The surface this binder covered combined several helices with neighboring strands and loops, and offered aromatic, aliphatic and charged side chains. It belonged to a RING-type domain-containing protein from Percomorphaceae, possibly a single domain of it.

Target: MDWFHCNQCFKKSGSKFAVSSCGHISCEACVKSKQCSTCGVACSYLPITDQMKPQEKVFFMDPGKLIQARMENIAQVCPICASCLTSWRRFHRSLREQLSELRRENGELKKQLSELRRENGEMKKQLLELQRETAELKKPLSQRRASVKKNLSFPHVEFLNTLHFFLLCATGFSRTIPNYWVSISLHL

Starting minibinder: MSDKEIITQLFIEDYMEAVDALKSEGGNSERSKIKSKFNRRQIHQEIKAFSGLSDEEVDRLFDAAEQ

Co-folded model of the target and the binder:
Amino acid sequence: MDWFHCNQCFKKSGSKFAVSSCGHISCEACVKSKQCSTCGVACSYLPITDQMKPQEKVFFMDPGKLIQARMENIAQVCPICASCLTSWRRFHRSLREQLSELRRENGELKKQLSELRRENGEMKKQLLELQRETAELKKPLSQRRASVKKNLSFPHVEFLNTLHFFLLCATGFSRTIPNYWVSISLHL
Amino acid sequence: MSDKEIITQLFIEDYMEAVDALKSEGGNSERSKIKSKFNRRQIHQEIKAFSGLSDEEVDRLFDAAEQ
């Protein structure tokens, strides 16, 4: 039983699934107590397992295959039904191709999101390093770490260069990020 | 009535007969109701894709089959 997916996270495999009393499918990670993860109404859950009796599994059959099998039986006795079945098969093939393309596009978008998350993490790390350096330079000299206790002629030169660089980055930083990040966030 | 609509109606009538037979075997437990509701939703969506009918038109065909 592999034709359905979680209605909340769209996961297709690698998890146990349950159907809510309101009719939505959820994976184990998305199931909530007494509430549908997709629409929020009060509900109960029924696990979907391979240990179900054959009679119970009928309710979870692929509906496209069910309709196709029934139409094939009818087509044997009616030319109009045979023509409709041919049209249905062509339409269904087109939909499967479109689904495959959408899955490919979603995979690409997930890759871009992961890269943006990585880039944001790197920028946050750089910001923390600059904040630490700034805080260290604001301390009185007697409180600074001993790693730079000699060559006092160099510390104030580095302080001035660091402060100048920080001010330039702060000015430029506010103008360079928002549109691309906002577009990705609004997708959700 | 178009040919697709006639065939769709015949399929819905056949589906409802099969579901009624399964309900007679399974009783009216909450588990049975959940399974039936899920299957009905999935069949409804596939019928829309096959026939091109709207939600309301498919609902009318199901309602007619229940009479």
């Amino acid at each position: 039983m592999d034709w359905f997916h979680c209605n909340q996270c769209f996961k297709k495999s690698g998890s146990k699934f349950a159907v809510s009393s309101c009719g939505h499918i959820s994976c184990e990670a998305c199931v909530k107590s007494k509430q549908c993860s997709t629409c929020g109404v009060a509900c109960s859950y029924l696990p979907i397992t391979d240990q179900m009796k054959p009679q119970e599994k009928v309710f979870f059959m692929d509906p496209g295959k069910l309709i196709q099998a029934r139409m094939e039986n009818i087509a044997q006795v009616c030319p109009i039904c045979a023509s409709c079945l041919t049209s249905w098969r062509r339409f269904h093939r087109s939909l499967r191709e479109q689904l495959s393309e959408l899955r490919r596009e979603n995979g690409e978008l997930k890759k871009q999101l992961s890269e943006l998350r990585r880039e944001n993490g790197e920028m946050k790390k750089q910001l923390l390093e600059l904040q630490r350096e700034t805080a260290e330079l604001k301390k009185p000299l007697s409180q600074r770490r001993a790693s730079v206790k000699k060559n006092l002629s160099f510390p104030h030169v580095e302080f001035l260069n660091t402060l100048h660089f920080f001010l330039l980055c702060a000015t430029g930083f506010s103008r360079t990020i928002p549109n691309y990040w906002v577009s990705i966030s609004l997708h959700l | 009535m178009s040919d697709k609509e006639i065939i769709t109606q015949l399929f819905i009538e056949d589906y409802m007969e099969a579901v009624d037979a399964l309900k007679s075997e399974g009783g009216n437990s909450e588990r049975s109701k959940i399974k039936s509701k899920f299957n009905r939703r999935q069949i409804h969506q596939e019928i829309k894709a096959f026939s091109g009918l709207s939600d309301e038109e498919v609902d009318r065909l199901f309602d007619a089959a229940e009479q």

Every structure and outcome here was computed, with predicted complexes judged at their interface, and none was measured. Each variant was built on the current lead and compared with it. We begin with the starting design, which had no reliable modelled position on the target.

## Variant 1

With E25R and F50L, predicted binding stayed about level. Binder R25 lay against target Q55, and binder L50 against target I67, W88 and F91. Leucine suited those hydrophobic neighbors, but the contacts brought no clear advantage, and the starting design remained the current lead.

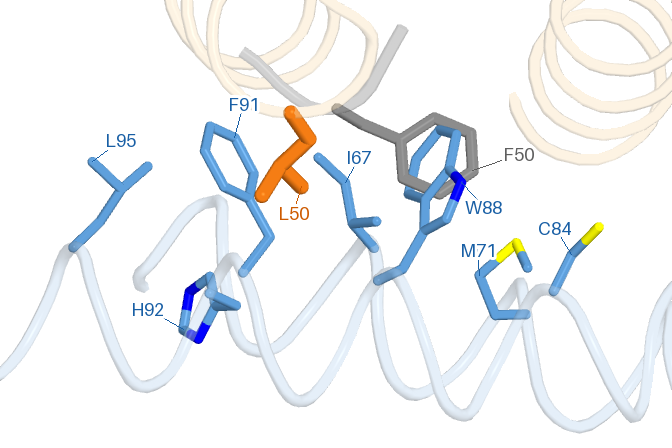
F50L near target I67, W88 and F91, with the old side chain gray, the new one orange and target residues blue. The close-ups each come from a single predicted structure, whose polar contacts are dashed; the text follows the consensus of the predictions, so the two can differ.

## Variant 2

The complex bearing F11L, I34S and F38I was predicted to be looser. Each replacement shrank a hydrophobic side chain, but neither design docked convincingly, so contacts could not explain the loss. The variant was dropped.

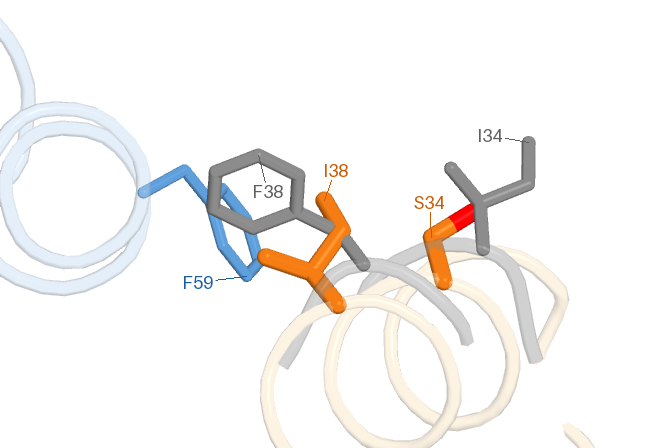
F38I and I34S with target F59, the old binder laid onto the new pose.

## Variant 3

For modelled binding, F38M, R41L and Q42L together were harmful. Two polar side chains on the binder's second helix became leucines, yet its placement stayed uncertain and offered no explanation. The starting design stayed.

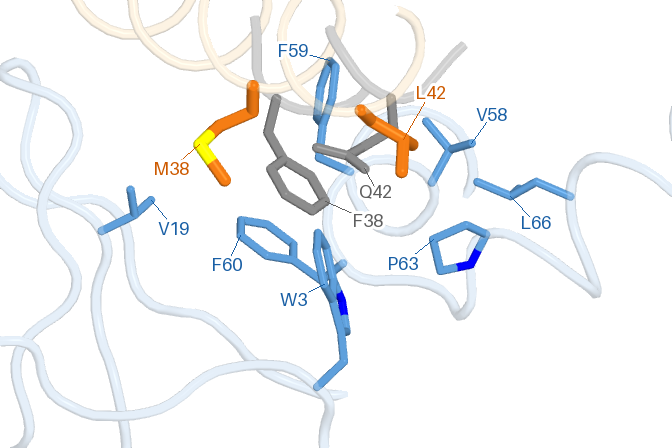
F38M and Q42L with target W3, F59, F60 and P63.

## Variant 4

Together, E25D, Q45E and E46I improved predicted binding. The binder now had a credible position, with its I46 against target P63, I67 and W88, while its D25 and E45 made no lasting contact. Replacing a charge with a hydrocarbon beside that nonpolar patch plausibly helped. All three replacements were carried forward.

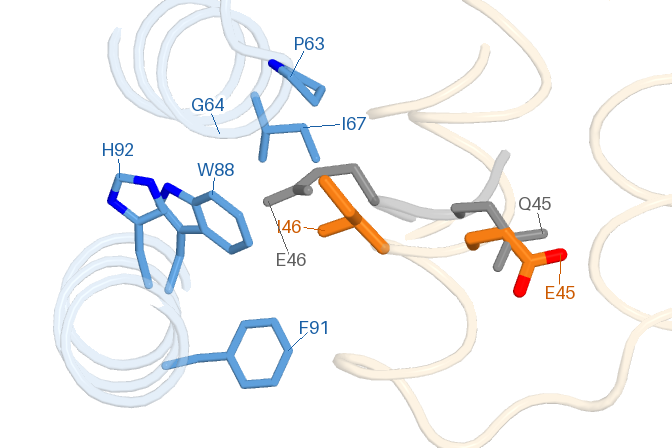
E46I and Q45E with target P63, I67 and W88.

## Variant 5

Y15N, V19I and I34F gave a large loss in predicted affinity. Binder Y15 had touched target L66, binder V19 target F59, and binder I34 target V19, S21 and L46. Afterward, the binder could not be placed reliably. Losing a ring or crowding a snug site might have been responsible, and the variant was discarded.

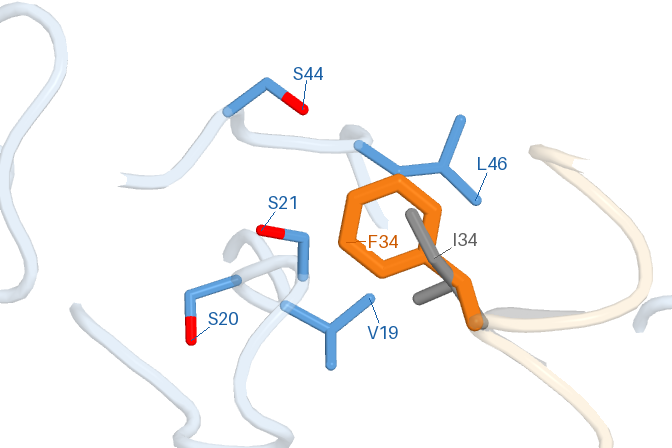
I34F with target V19, S21 and L46.

## Variant 6

With K35L, F38G and N39R, the modelled complex seemed much more tightly bound. In the second helix, binder L35 gave up lysine's salt bridge to target E56, stayed against E56, F59 and F60, and added target L46. Binder N39 had hydrogen-bonded to the backbone of target F59; the longer R39 also reached the backbone of target V58 and M61. Glycine surrendered most of the contacts of binder F38, while binder E17 gained a salt bridge to target R70.

Arginine's reach and its multiple hydrogen-bond donors offered an attractive explanation, though no replacement was tested alone. This became the current lead.

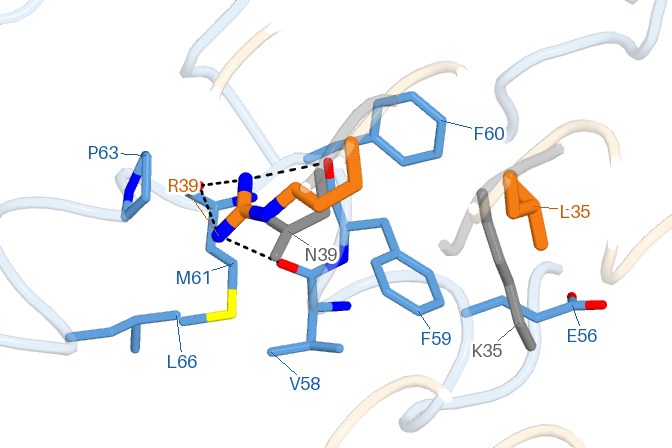
K35L and N39R with target E56, V58, F59, F60 and M61.

## Variant 7

Given D14Y and G38H, predicted binding rose. In the first helix, binder Y14 traded aspartate's salt bridge with target R70 for a seat against target V58, L66 and I67. Binder H38 filled the space glycine had left, meeting target V19, G23, I25 and F60 and hydrogen-bonding to the F59 backbone. Both rings probably covered nonpolar surface better, and both were kept.

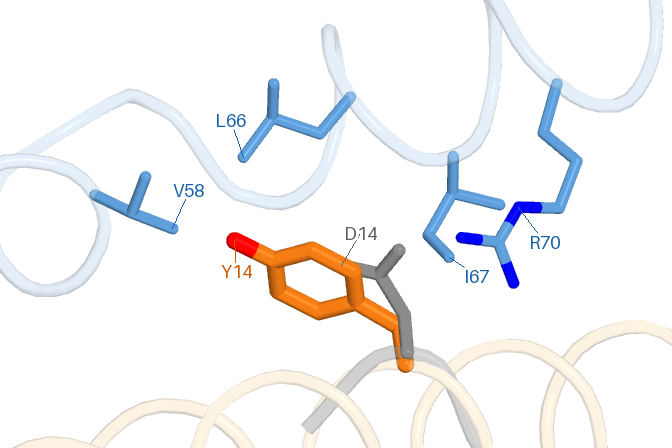
D14Y with target V58, L66, I67 and R70.

## Variant 8

The complex bearing A18L, L22H and Q42R was predicted to be far looser. Binder L18 still met target F59, and binder R42 gained hydrogen bonds to the backbone of target W3 and F59. But binder H22 lost leucine's contacts with target Q55, E56 and F59, and binder D3 let go of target S83. The new bonds apparently could not compensate, so the current lead stood.

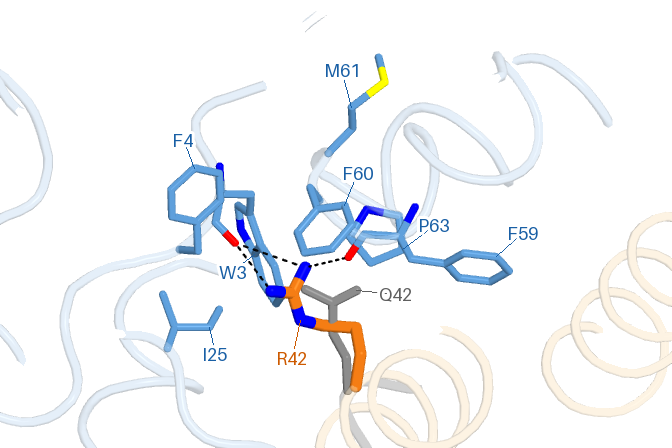
Q42R with target W3, F59 and P63.

## Variant 9

For modelled binding, D3L, R39H and F50L were very harmful. Binder L3 could not make aspartate's hydrogen bonds to target S83 and S87. Binder H39 still touched target F59 but lost all of arginine's backbone bonds, and binder L50 kept target F91 while losing W88. With several anchors disturbed, the blame could not be divided. None was kept.

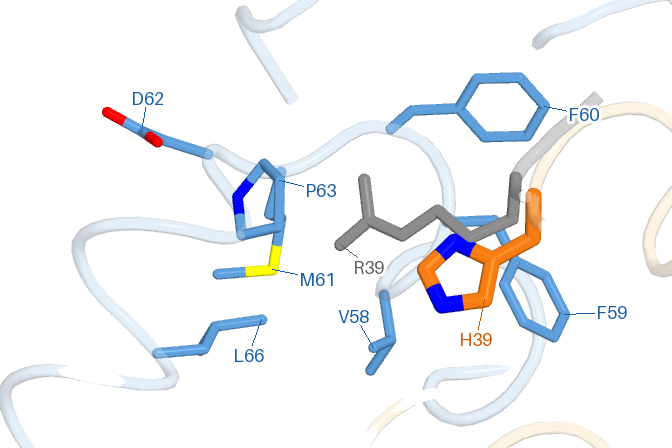
R39H with target V58, F59, M61 and P63.

## Variant 10

I6P, I46L and F50Y did essentially nothing to predicted binding. Binder P6 stayed against target C84, and binder L46 shifted from target P63 to W88 and F91. Binder Y50 kept both those aromatic partners and added a hydrogen bond to the target C84 backbone, but binder D3 lost target S83 and C84. Gains and losses may have cancelled, and the current lead stayed.

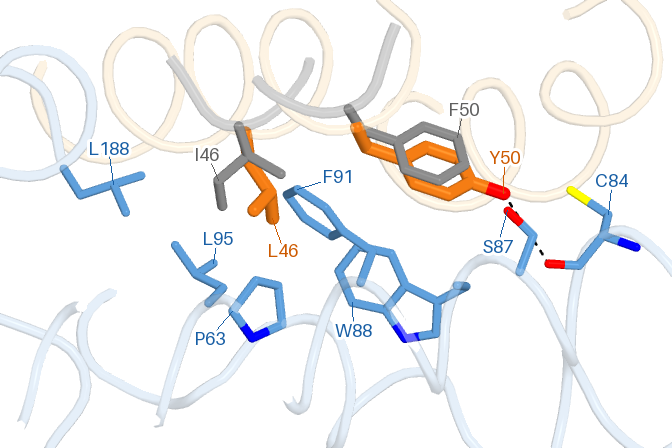
F50Y and I46L with target P63, C84, W88 and F91.

## Variant 11

M1P, D20N and K37M left predicted affinity near parity. Binder positions 1 and 20 had no persistent target partner before or after. Binder M37 lay against target C22 and G23 as lysine had, suggesting that this contact needed no charge. The replacements were not adopted.

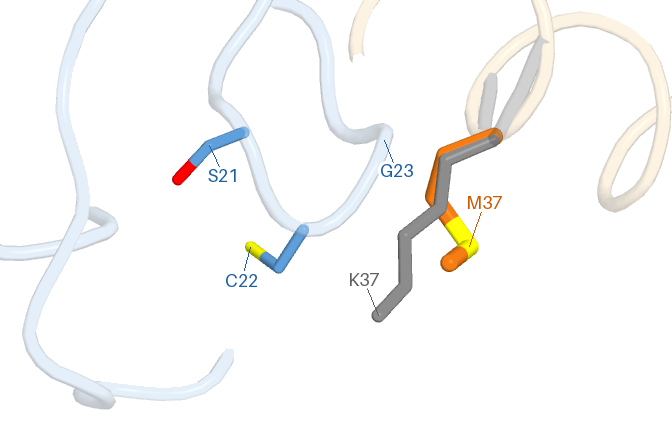
K37M with target S21, C22 and G23.

## Variant 12

With E17R, L35A and R39G, the modelled complex seemed more loosely bound. Binder R17 put a positive charge beside target R70, where glutamate had formed a salt bridge. Binder A35 no longer reached target L46 or E56, and binder G39 lost arginine's hydrogen bonds. Repulsion and lost contact could each have contributed, and the variant was set aside.

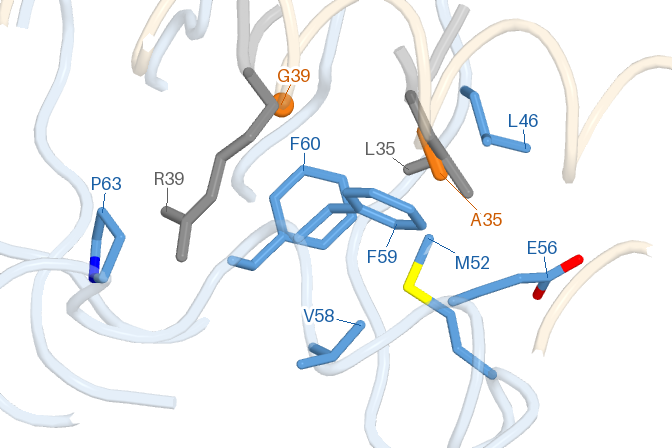
L35A and R39G with target L46, E56, F59 and F60.

## Variant 13

Given L10N, I34E and S36D, predicted binding dropped sharply. Binder L10 had rested against target I67 and M71, and binder I34 against target V19, S21 and L46, while binder S36 only grazed target F59. No dependable placement survived, plausibly because polar groups suited those largely hydrophobic sites poorly. The current lead held.

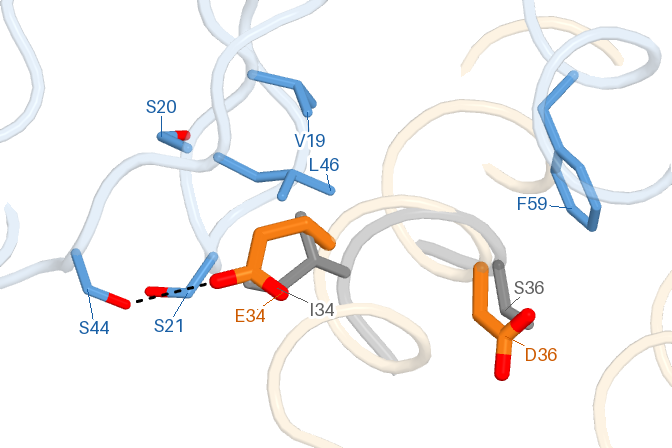
I34E and S36D with target V19, S21, L46 and F59.

## Variant 14

The complex bearing F11W, Q42Y and I46V was predicted to be much looser. Binder W11 kept phenylalanine's partners, target P63, G64, I67 and W88. Binder Y42 settled against target P63 and Y180, and binder V46 moved from P63 to target W88 and Y180. Binder L10 lost target I67, but the contacts did not readily explain so large a decline. The variant was dropped.

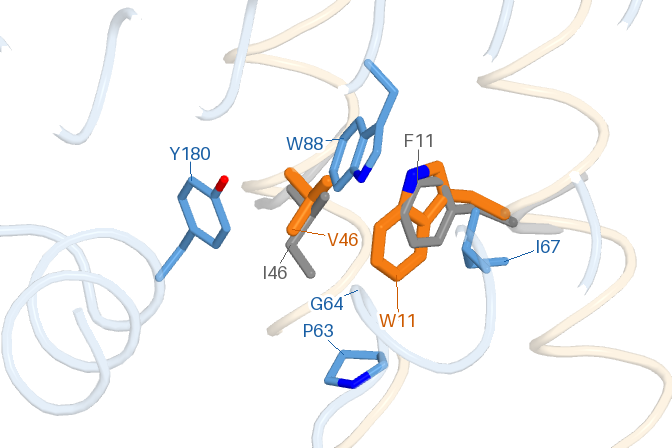
F11W and I46V with target P63, I67, W88 and Y180.

## Variant 15

For modelled binding, R39K and I46M were harmful. Binder K39 kept the charge and the bonds to the backbone of target F59 and M61, but lost target V58 and P63. Binder M46 retained P63 and added target W88, while binder Y14 lost target I67. Arginine's broader head group may have mattered, though methionine could not be excluded as the cause. Neither was kept.

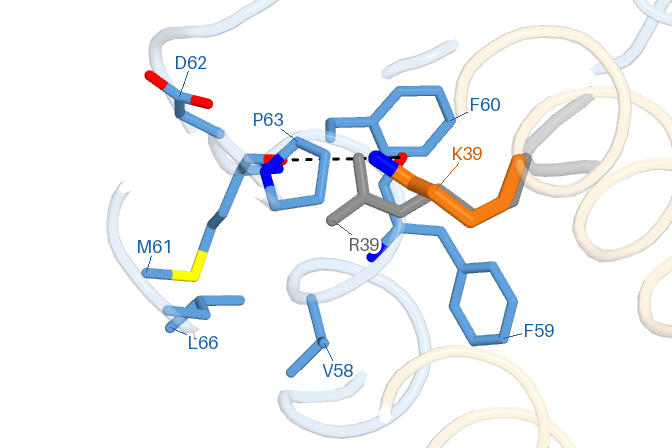
R39K with target V58, F59, M61 and P63.

## Variant 16

K33N and K37M made essentially no difference to predicted binding. Binder position 33 remained without a regular target partner, and binder M37 again preserved the contacts with target C22 and G23. Neither lysine's charge seemed necessary, and the current lead was retained.

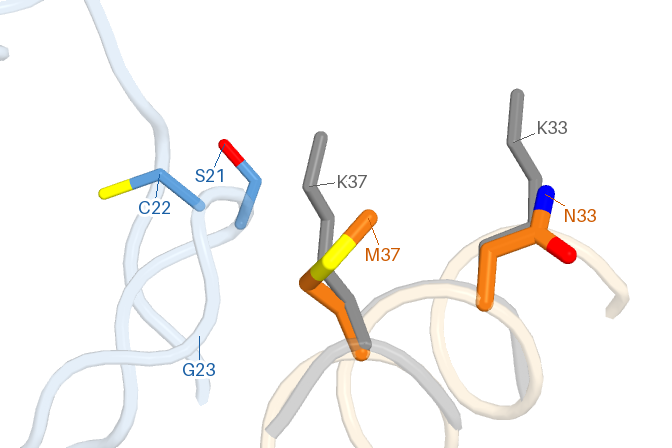
K37M and K33N with target S21, C22 and G23.

## What the target wanted

The best design was variant 7, carrying D14Y, E25D, K35L, F38H, N39R, Q45E and E46I. It had a confidently modelled interface and was predicted to bind far better than the start.

Final design: MSDKEIITQLFIEYYMEAVDALKSDGGNSERSKILSKHRRRQIHEIIKAFSGLSDEEVDRLFDAAEQ

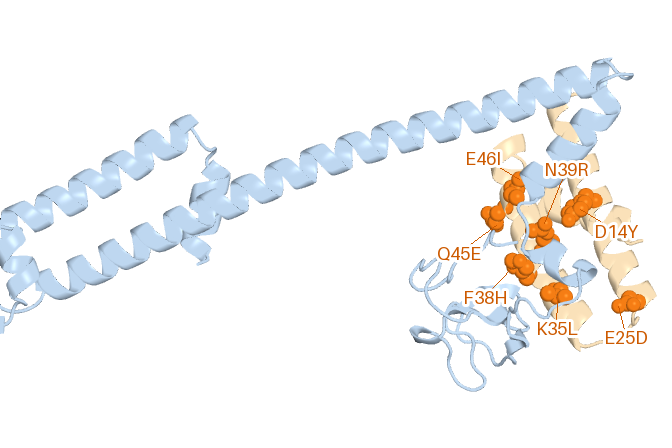
The final complex, with the target pale blue, the binder pale orange and side chains that differ from the start as orange spheres.

Because replacements came in groups, each position's role remained an inference. The predictions favored hydrophobic coverage of the target surface around F59, F60, P63, I67, W88 and F91, supplied by binder L10, F11, Y14, L22, L35, I46 and F50, with binder I34 against target V19 and L46. They also favored well-placed polar groups: binder R39 and H38 bonding to the target backbone around F59, binder E17 opposite target R70, and binder D3 beside target S83 and S87.

Binder positions 1, 20, 33 and 37 tolerated the replacements tried. The predictions argued against polar side chains at binder positions 10, 22 and 34, a positive charge facing target R70, and giving up the binder's arginine at 39.